# Side-chain changes in a nanobody against a Streptobacillus UPF0033 protein

The site on this UPF0033 domain-containing protein from Streptobacillus poses a mixed chemical problem. Exposed aromatic and aliphatic side chains lie among glutamates on its strands and loops, so a binder must cover nonpolar surface without stranding a charge. All structures and outcomes below were computed, and none was measured.

Target sequence: MIEECFGEICPIPFLKFEKIFKEINTGENFTIIVDHSCAKVKIENFCKNKNIRFKIFEPINGIWEITVWK

Starting nanobody: QVQLQESGGGLVQAGDSLRLSCAASGRTISSLYVGWFRQAPGKEREFVAASSRYSYYADSVKGRFTISRNNAKNTVYLQMNSLKPEDTAVYYCVARDSSTGGPLSKEENFDYWGQGTQVTVSS

Computed backbone of the complex, before any changes:
Amino acid sequence: MIEECFGEICPIPFLKFEKIFKEINTGENFTIIVDHSCAKVKIENFCKNKNIRFKIFEPINGIWEITVWK
Amino acid sequence: QVQLQESGGGLVQAGDSLRLSCAASGRTISSLYVGWFRQAPGKEREFVAASSRYSYYADSVKGRFTISRNNAKNTVYLQMNSLKPEDTAVYYCVARDSSTGGPLSKEENFDYWGQGTQVTVSS
């Protein structure tokens, strides 16, 4: 599952991330794509603080693919 | 070890469409990030398109070219529509491990390269 957040600024991508994370089941994953550094940092920090497994990939400068496992 | 073999290049007229194919062997493309670079005569090699979990394009081809995959055939495609003379180049299929870092727009970040297929667009 991929959620695209192109052009969206804080807090919108983070709110979408939280909703998806609550809705998925244990053992599932999803990818959220953001193009604003504020959103990338907020999602990254949330995952770190909650010990949530994640990976961040920057395929193009200023675009981040954040994959999260539950 | 991944081997890549392009096909589908040729001579076409401006406005035509062409589909390039890239057969991969050695590993399934589902574990790879894949893409296309091109090199026109006398120019540096340039990024065209790449596919990670999402597809990305150079500005010069966005809206005209589409990268796609057929995992069952272990094959990557580049659909090229509305071709222009400036699209004339040797097109290279590329791949890298999905676990490695670095931008998809940089040729040095791809470990596996095809031999290339010539596309020539006449006016």
């Amino acid at each position: 599952m991929i959620e695209e957040c192109f052009g969206e600024i804080c807090p919108i991508p983070f709110l979408k991330f939280e909703k998806i994370f609550k809705e998925i089941n244990t053992g599932e994953n999803f990818t959220i794509i953001v193009d604003h550094s504020c959103a990338k940092v907020k999602i990254e920090n949330f995952c770190k603080n909650k010990n949530i497994r994640f990976k961040i990939f920057e395929p193009i400068n200023g675009i981040w693919e954040i994959t999260v496992w539950k | 070890q991944v081997q890549l073999q392009e096909s589908g290049g040729g001579l076409v007229q401006a406005g035509d469409s062409l589909r390039l194919s890239c057969a991969a062997s050695g590993r399934t493309i589902s574990s790879l990030y894949v893409g296309w670079f091109r090199q026109a005569p006398g120019k540096e090699r340039e990024f065209v398109a790449a596919s990670s979990r999402y597809s990305y394009y150079a500005d010069s081809v966005k809206g005209r070219f589409t990268i796609s995959r057929n995992n069952a055939k272990n094959t990557v495609y580049l659909q090229m529509n509305s071709l222009k003379p400036e699209d004339t180049a040797v097109y290279y299929c590329v791949a890298r491990d999905s676990s490695t870092g670095g931008p998809l727009s940089k040729e040095e970040n791809f470990d596996y390269w095809g031999q290339g297929t010539q596309v020539t667009v006449s006016s």

Numbering is sequential along each chain, without an antibody scheme. Changes were always made in the binder, at position 33 in CDR1, within 52–56 in CDR2 or within 96–104 in CDR3. Each variant was built on and compared with the best design so far.

## Arg53→Asn, Tyr56→Lys and Pro103→Ser

Arg53 lay against target Thr31 and hydrogen-bonded to Thr67. Tyr56 covered target Pro59, Ile60, Ile63 and Glu65, hydrogen-bonding to the last, while Pro103 grazed Glu58 and Pro59. With the three changes, predicted binding dropped sharply. No reliable pose emerged. Losing the broadly engaged tyrosine was a plausible cause, though not an isolated one.

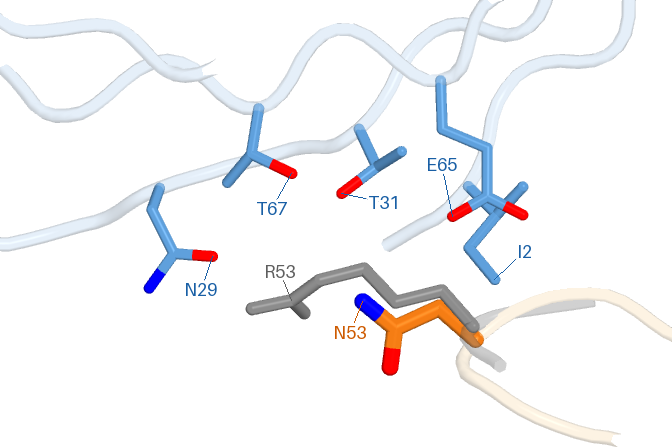
Arg53→Asn near target Thr31 and Thr67, overlaid on the earlier pose, with the old side chain gray, the new one orange and target residues blue. Only one of the repeated predictions is pictured each time, with dashes for its possible hydrogen bonds; the discussion ignores those that don't recur across predictions.

## Tyr33→His, Arg53→Ala and Pro103→Lys

Tyr33 rested on target Phe57, Arg53 reached Thr31 and Thr67, and Pro103 skimmed Glu58 and Pro59. The variant was predicted to enhance affinity and was kept. His33 still met Phe57, and Ala53 made only faint contacts. Lys103 lay along target Glu58, Pro59 and Asn61 and hydrogen-bonded to Asn61. Its longer reach may have helped, and the arginine's hydrogen bond appeared dispensable.

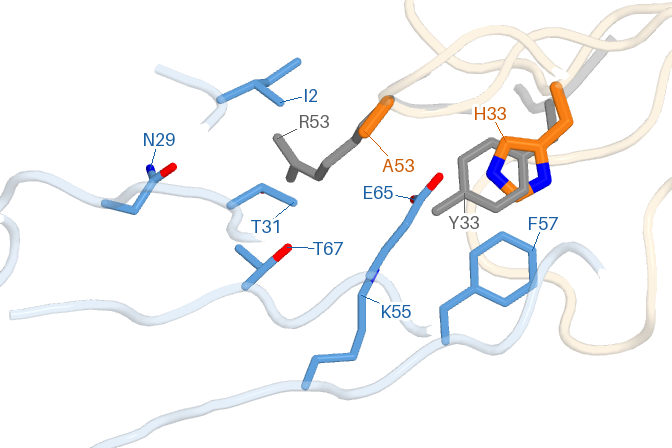
Arg53→Ala and Tyr33→His with target Thr31, Phe57, Glu65 and Thr67.

## Ser52→Tyr, Gly101→Val and Gly102→Asn

Ser52 hydrogen-bonded to target Glu65, and both glycines brushed Phe57. The modelled complex appeared far less stable than that of the best design so far. Its pose was uncertain. Tyrosine may have crowded the serine's space, or the glycines may have allowed a necessary bend in CDR3.

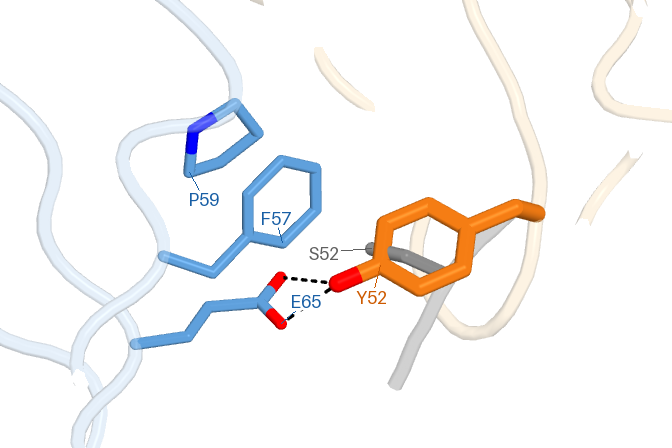
Ser52→Tyr with target Phe57, Pro59 and Glu65.

## Ser55→Asn and Leu104→Phe

Binder Ser55 had no lasting target contact. Leu104 sat against target Phe57 and Pro59, with a backbone-to-backbone hydrogen bond to Pro59. Predicted binding improved, and both changes were carried forward. Phe104 preserved those contacts, Asn55 remained unengaged, and Ala53 settled against target Ile2. An aromatic face plausibly suited the phenylalanine and proline rings, although an indirect effect of Asn55 was not excluded.

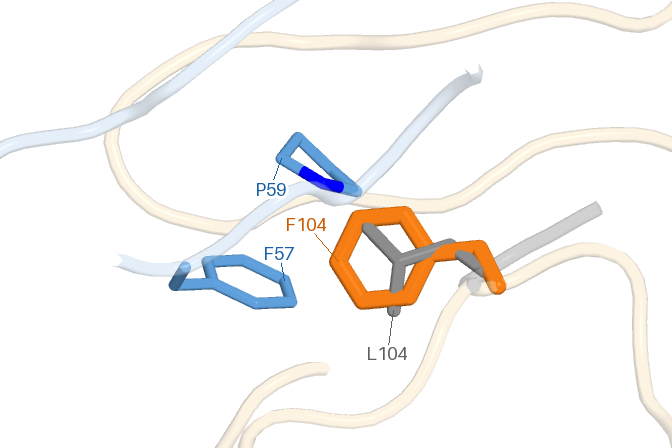
Leu104→Phe with target Phe57 and Pro59.

## His33→Ile and Phe104→Met

Both original rings contacted target Phe57, and Phe104 also met Pro59. With these changes, computed affinity fell steeply. The replacements kept the same partners, although Ala53 lost target Ile2. The contacts explained little, but flat rings may fit around Phe57 better than aliphatic chains.

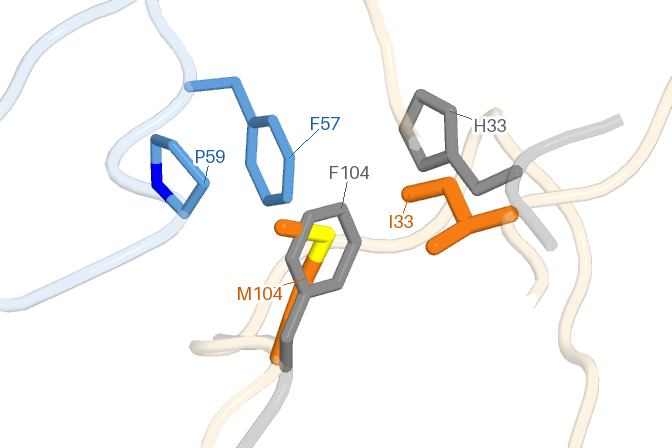
Phe104→Met and His33→Ile with target Phe57 and Pro59.

## Arg96→Lys and Lys103→Met

Arg96 only grazed target Phe57, while Lys103 lay against Glu58 and hydrogen-bonded to Asn61. Predicted binding rose, making this the best design so far. Lys96 remained peripheral, whereas Met103 contacted target Pro59, Ile60 and Asn61. Nonpolar coverage of this loop may have outweighed the lost hydrogen bond.

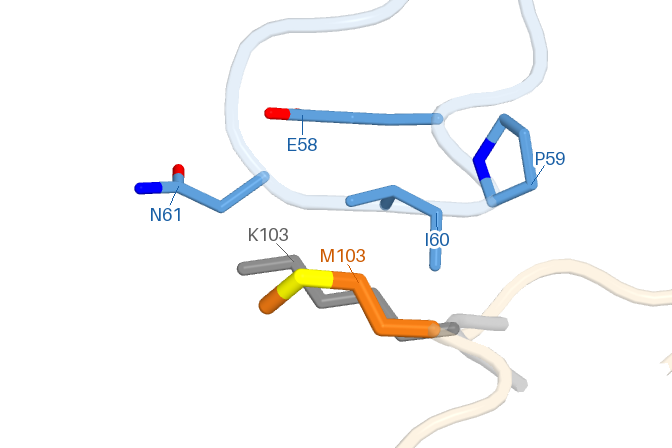
Lys103→Met with target Glu58, Pro59, Ile60 and Asn61.

## Tyr56→Val and Ser99→Thr

Tyr56 spanned target Pro59, Ile60, Ile63 and Glu65, while Ser99 skimmed target Lys55. The variant was predicted to lower affinity greatly. It could not be placed reliably. Valine probably lacked the reach to cover this patch, and it had no hydroxyl for Glu65.

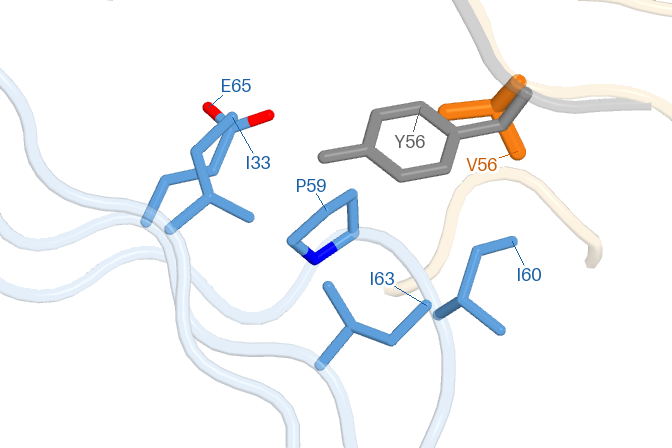
Tyr56→Val overlaid on the earlier pose, with target Pro59, Ile60, Ile63 and Glu65.

## Tyr54→Met and Ser98→Gln

Tyr54 covered target Glu4, Phe6 and Ile33, and Ser98 lightly touched target Lys55. The modelled complex appeared less stable than that of the best design so far. Both replacements kept their partners. Ser52 even gained contact with target Phe57, and Ala53 met Glu65 and formed a backbone hydrogen bond to it. These gains did not account for the decline, which may have reflected the missing ring at 54.

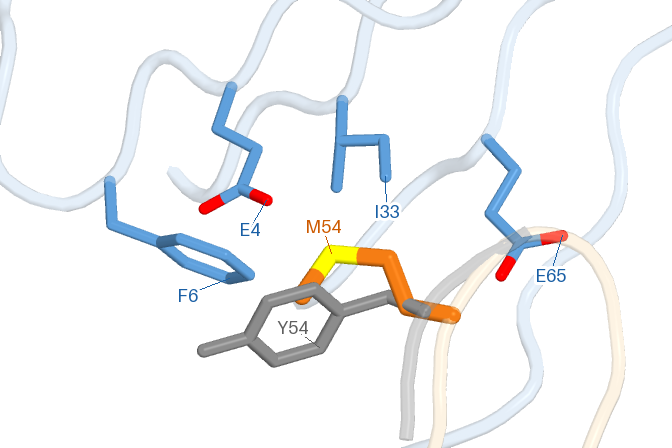
Tyr54→Met with target Glu4, Phe6, Ile33 and Glu65.

## Ser52→Gly and Ser99→Asp

Ser52 hydrogen-bonded to target Glu65, while Ser99 was marginal to target Lys55. Predicted binding was severely impaired. Gly52 scarcely reached Glu65, and Asp99 formed no firm contact with Lys55. Ala53 gained a backbone hydrogen bond to Glu65, but this apparently could not replace the serine hydroxyl.

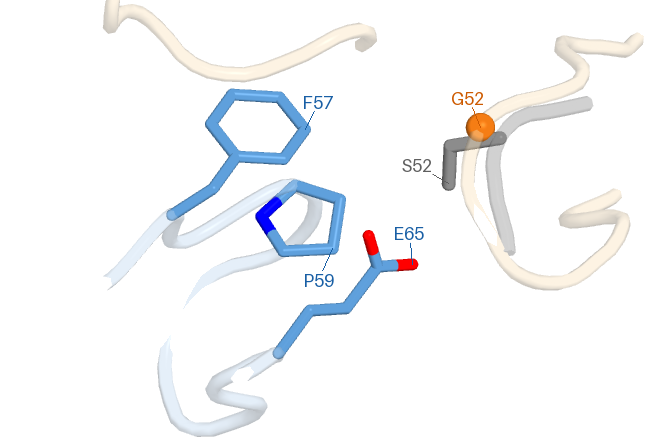
Ser52→Gly with target Phe57, Pro59 and Glu65.

## Ser52→Asp and Lys96→Phe

Ser52 supplied a hydrogen bond to target Glu65, and Lys96 brushed Phe57. With this pair, predicted affinity fell sharply. No dependable pose was obtained. Aspartate would replace a donor with a negative charge beside the glutamate, a likely source of repulsion, though Phe96 may also have contributed.

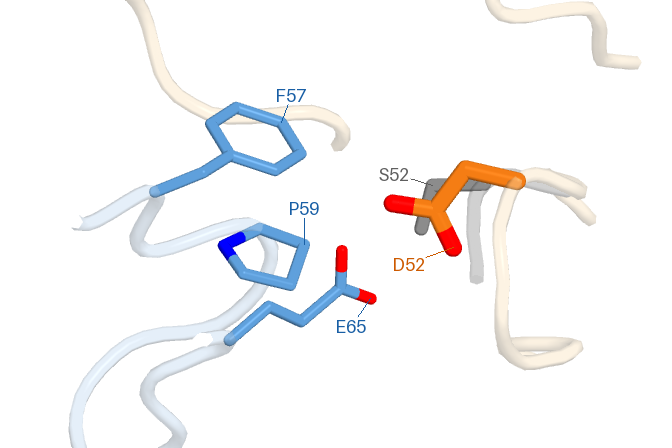
Ser52→Asp overlaid on the earlier pose, with target Phe57, Pro59 and Glu65.

## Ser52→Met and Gly101→Asn

The Ser52 hydroxyl engaged target Glu65, and Gly101 lay at the edge of Phe57. Computed binding dropped greatly. The pose was unresolved. Bulky, absent, acidic and nonpolar side chains at 52 had now all accompanied large losses, suggesting a need for a small hydrogen-bond donor.

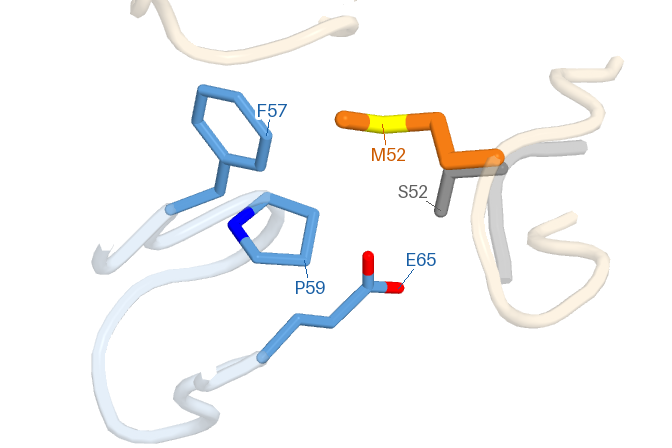
Ser52→Met with target Phe57, Pro59 and Glu65.

## Tyr56→Phe and Gly102→Ser

Tyr56 combined loop packing with a hydrogen bond to target Glu65, while Gly102 grazed Phe57 and Glu58. The variant was predicted to be strongly affinity-lowering. It had no well-defined pose. Since phenylalanine retains the ring, the missing hydroxyl or the loss of glycine's flexibility could have been responsible.

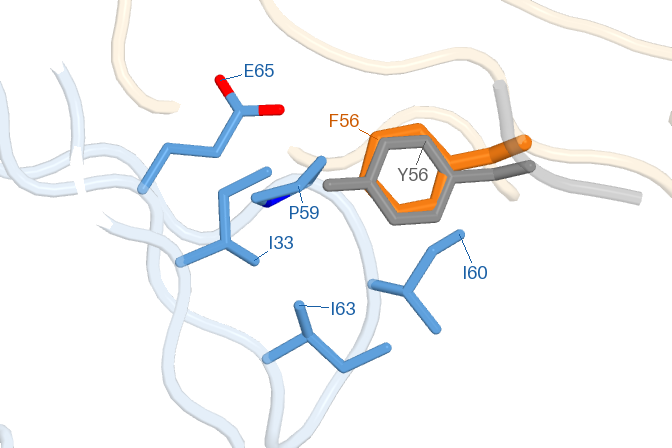
Tyr56→Phe with target Pro59, Ile60, Ile63 and Glu65.

## His33→Val and Thr100→Val

His33 rested on target Phe57, which Thr100 touched only lightly. The computed complex appeared much less stable than that of the best design so far. No trustworthy placement was found. As with isoleucine earlier, a branched aliphatic residue at 33 may have been a poor substitute for a ring.

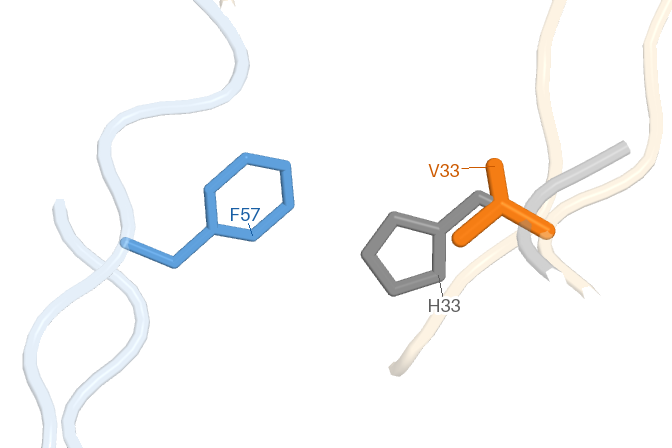
His33→Val with target Phe57.

## Tyr54→Trp and Met103→Phe

Tyr54 lay over target Glu4, Phe6 and Ile33, and Met103 over Pro59, Ile60 and Asn61. Predicted binding improved, and both changes were retained. Trp54 kept the same partners, while Phe103 contacted target Glu58, Ile60 and Asn61. Ser52 gained contact with target Phe57, and Ala53 formed a backbone hydrogen bond to Glu65. Broader rings probably covered the two patches better, though their contributions could not be separated.

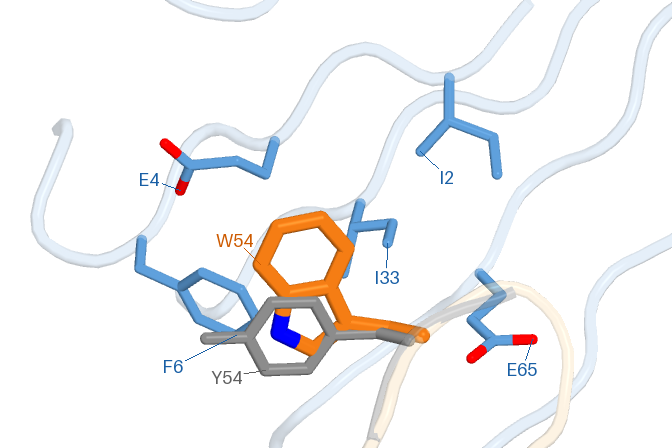
Tyr54→Trp with target Glu4, Phe6, Ile33 and Glu65.

## Ala53→Ser and Phe103→Lys

Ala53 bonded to target Glu65 through its backbone, and Phe103 lay against Glu58, Ile60 and Asn61. With these changes, predicted affinity fell. Ser53 hydrogen-bonded to Glu65, and Lys103 met Glu58 and Pro59 and regained its bond to Asn61. However, position 103 lost Ile60 and Ser52 lost Phe57, again suggesting that nonpolar coverage mattered more than an added polar contact.

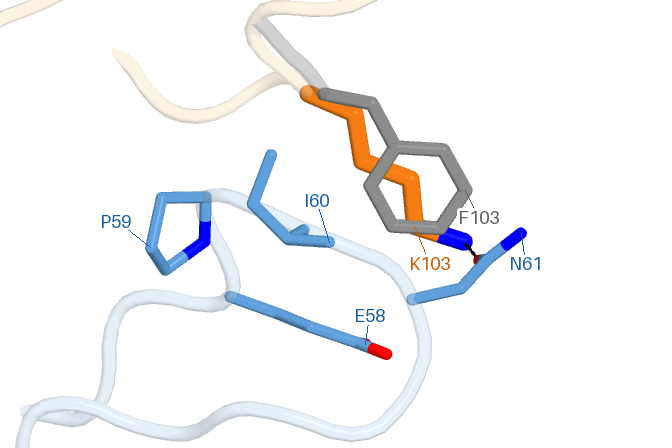
Phe103→Lys with target Glu58, Pro59, Ile60 and Asn61.

## Ala53→Arg, Tyr56→Met and Ser98→Gly

The Ala53 backbone and Tyr56 hydroxyl both engaged target Glu65. Tyr56 also covered Pro59, Ile60 and Ile63, and Ser98 skimmed target Lys55. Modelled binding dropped steeply. The pose was indeterminate. Arginine had been accommodated at 53 in the starting design, so losing the tyrosine's ring and hydroxyl was the likelier cause.

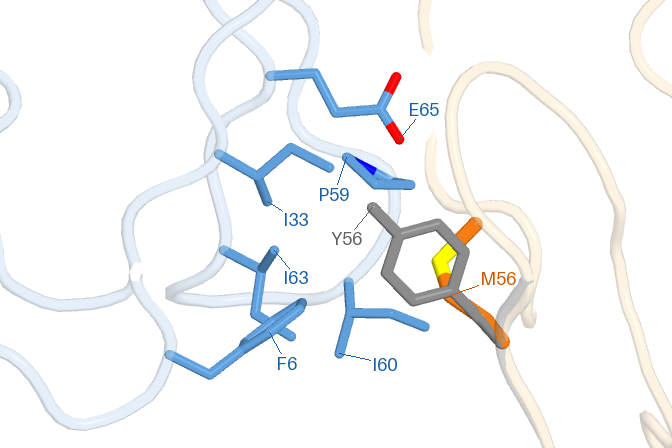
Tyr56→Met overlaid on the earlier pose, with target Pro59, Ile60, Ile63 and Glu65.

## Ala53→Gln and Gly102→Ala

Ala53 made a backbone hydrogen bond to target Glu65, while Gly102 brushed Phe57, Glu58 and Pro59. The variant was predicted to lower affinity substantially. Gln53 lay against target Thr31 and Glu65 without that bond, and Ala102 remained marginal. The larger residue may have shifted CDR2, or alanine may have strained CDR3.

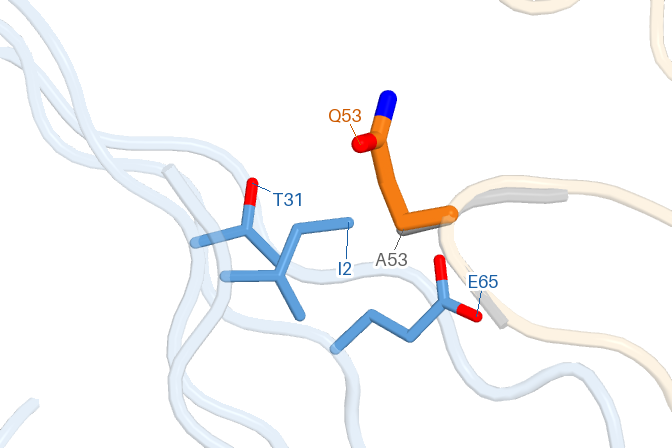
Ala53→Gln with target Ile2, Thr31 and Glu65.

## Ala53→Thr, Trp54→Met and Gly101→Ser

The Ala53 backbone engaged target Glu65, Trp54 covered Glu4, Phe6 and Ile33, and Gly101 grazed Phe57. The predicted complex appeared far less stable than that of the best design so far. Thr53 kept the backbone bond, added a side-chain bond to Glu65 and met target Ile2 and Thr31. Met54 lost Phe6, however, and Ser101 gained nothing. Reduced aromatic coverage or a less flexible CDR3 may have outweighed the additions.

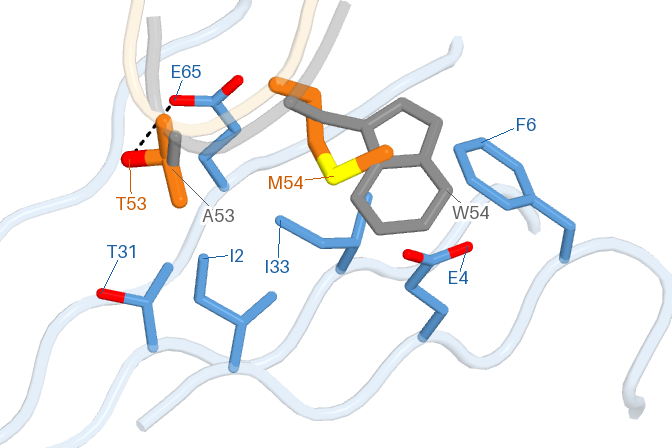
Trp54→Met and Ala53→Thr with target Ile2, Glu4, Phe6, Thr31, Ile33 and Glu65.

## Tyr56→Phe and Phe103→Thr

Tyr56 bridged the target's nonpolar loop and Glu65, and Phe103 covered Glu58, Ile60 and Asn61. Computed binding was heavily impaired. Phe56 kept target Pro59, Ile60 and Ile63 but lost Glu65, and Thr103 reached only Pro59. Trp54 gained a backbone hydrogen bond to Glu65. Both variants containing Phe56 fared poorly, consistent with a role for the tyrosine hydroxyl, though reduced coverage at 103 probably contributed here.

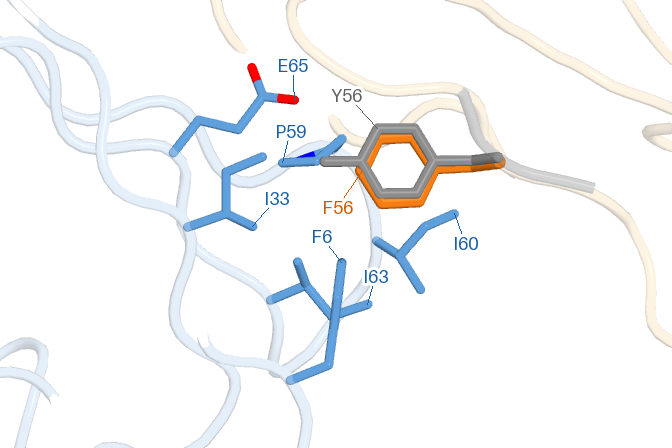
Tyr56→Phe with target Phe6, Ile33, Pro59, Ile60, Ile63 and Glu65.

## The resulting design and the demands of the site

The best design overall was the Tyr54→Trp and Met103→Phe variant. Relative to the start, it carried Tyr33→His, Arg53→Ala, Tyr54→Trp, Ser55→Asn, Arg96→Lys, Pro103→Phe and Leu104→Phe. Its predicted binding was far better than that of the starting nanobody, and its interface was modelled with confidence.

Final sequence: QVQLQESGGGLVQAGDSLRLSCAASGRTISSLHVGWFRQAPGKEREFVAASSAWNYYADSVKGRFTISRNNAKNTVYLQMNSLKPEDTAVYYCVAKDSSTGGFFSKEENFDYWGQGTQVTVSS

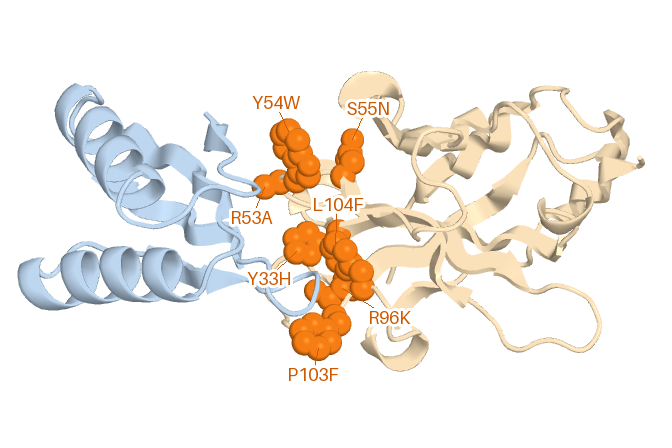
The final complex, with the target pale blue, the binder pale orange and side chains that differ from the start as orange spheres.

Because every variant combined changes, preferences at individual positions remained inferences. The predictions favored rings over the target's nonpolar patches: binder His33 against Phe57, Trp54 over Glu4, Phe6 and Ile33, Phe103 along Glu58, Ile60 and Asn61, and Phe104 against Phe57 and Pro59, where its backbone also hydrogen-bonded.

Around target Glu65, they favored a specific polar arrangement. Binder Ser52 supplied a small hydroxyl, Ala53 a backbone hydrogen bond, and Tyr56 a hydroxyl on a ring that also covered target Pro59, Ile60 and Ile63.

The predictions disfavored replacing binder Ser52 or Tyr56, placing an acid beside target Glu65, enlarging Ala53, and exchanging the interface rings for aliphatic or polar chains. They also argued for keeping binder Gly101 and Gly102, since every variant that altered either lost heavily in predicted binding.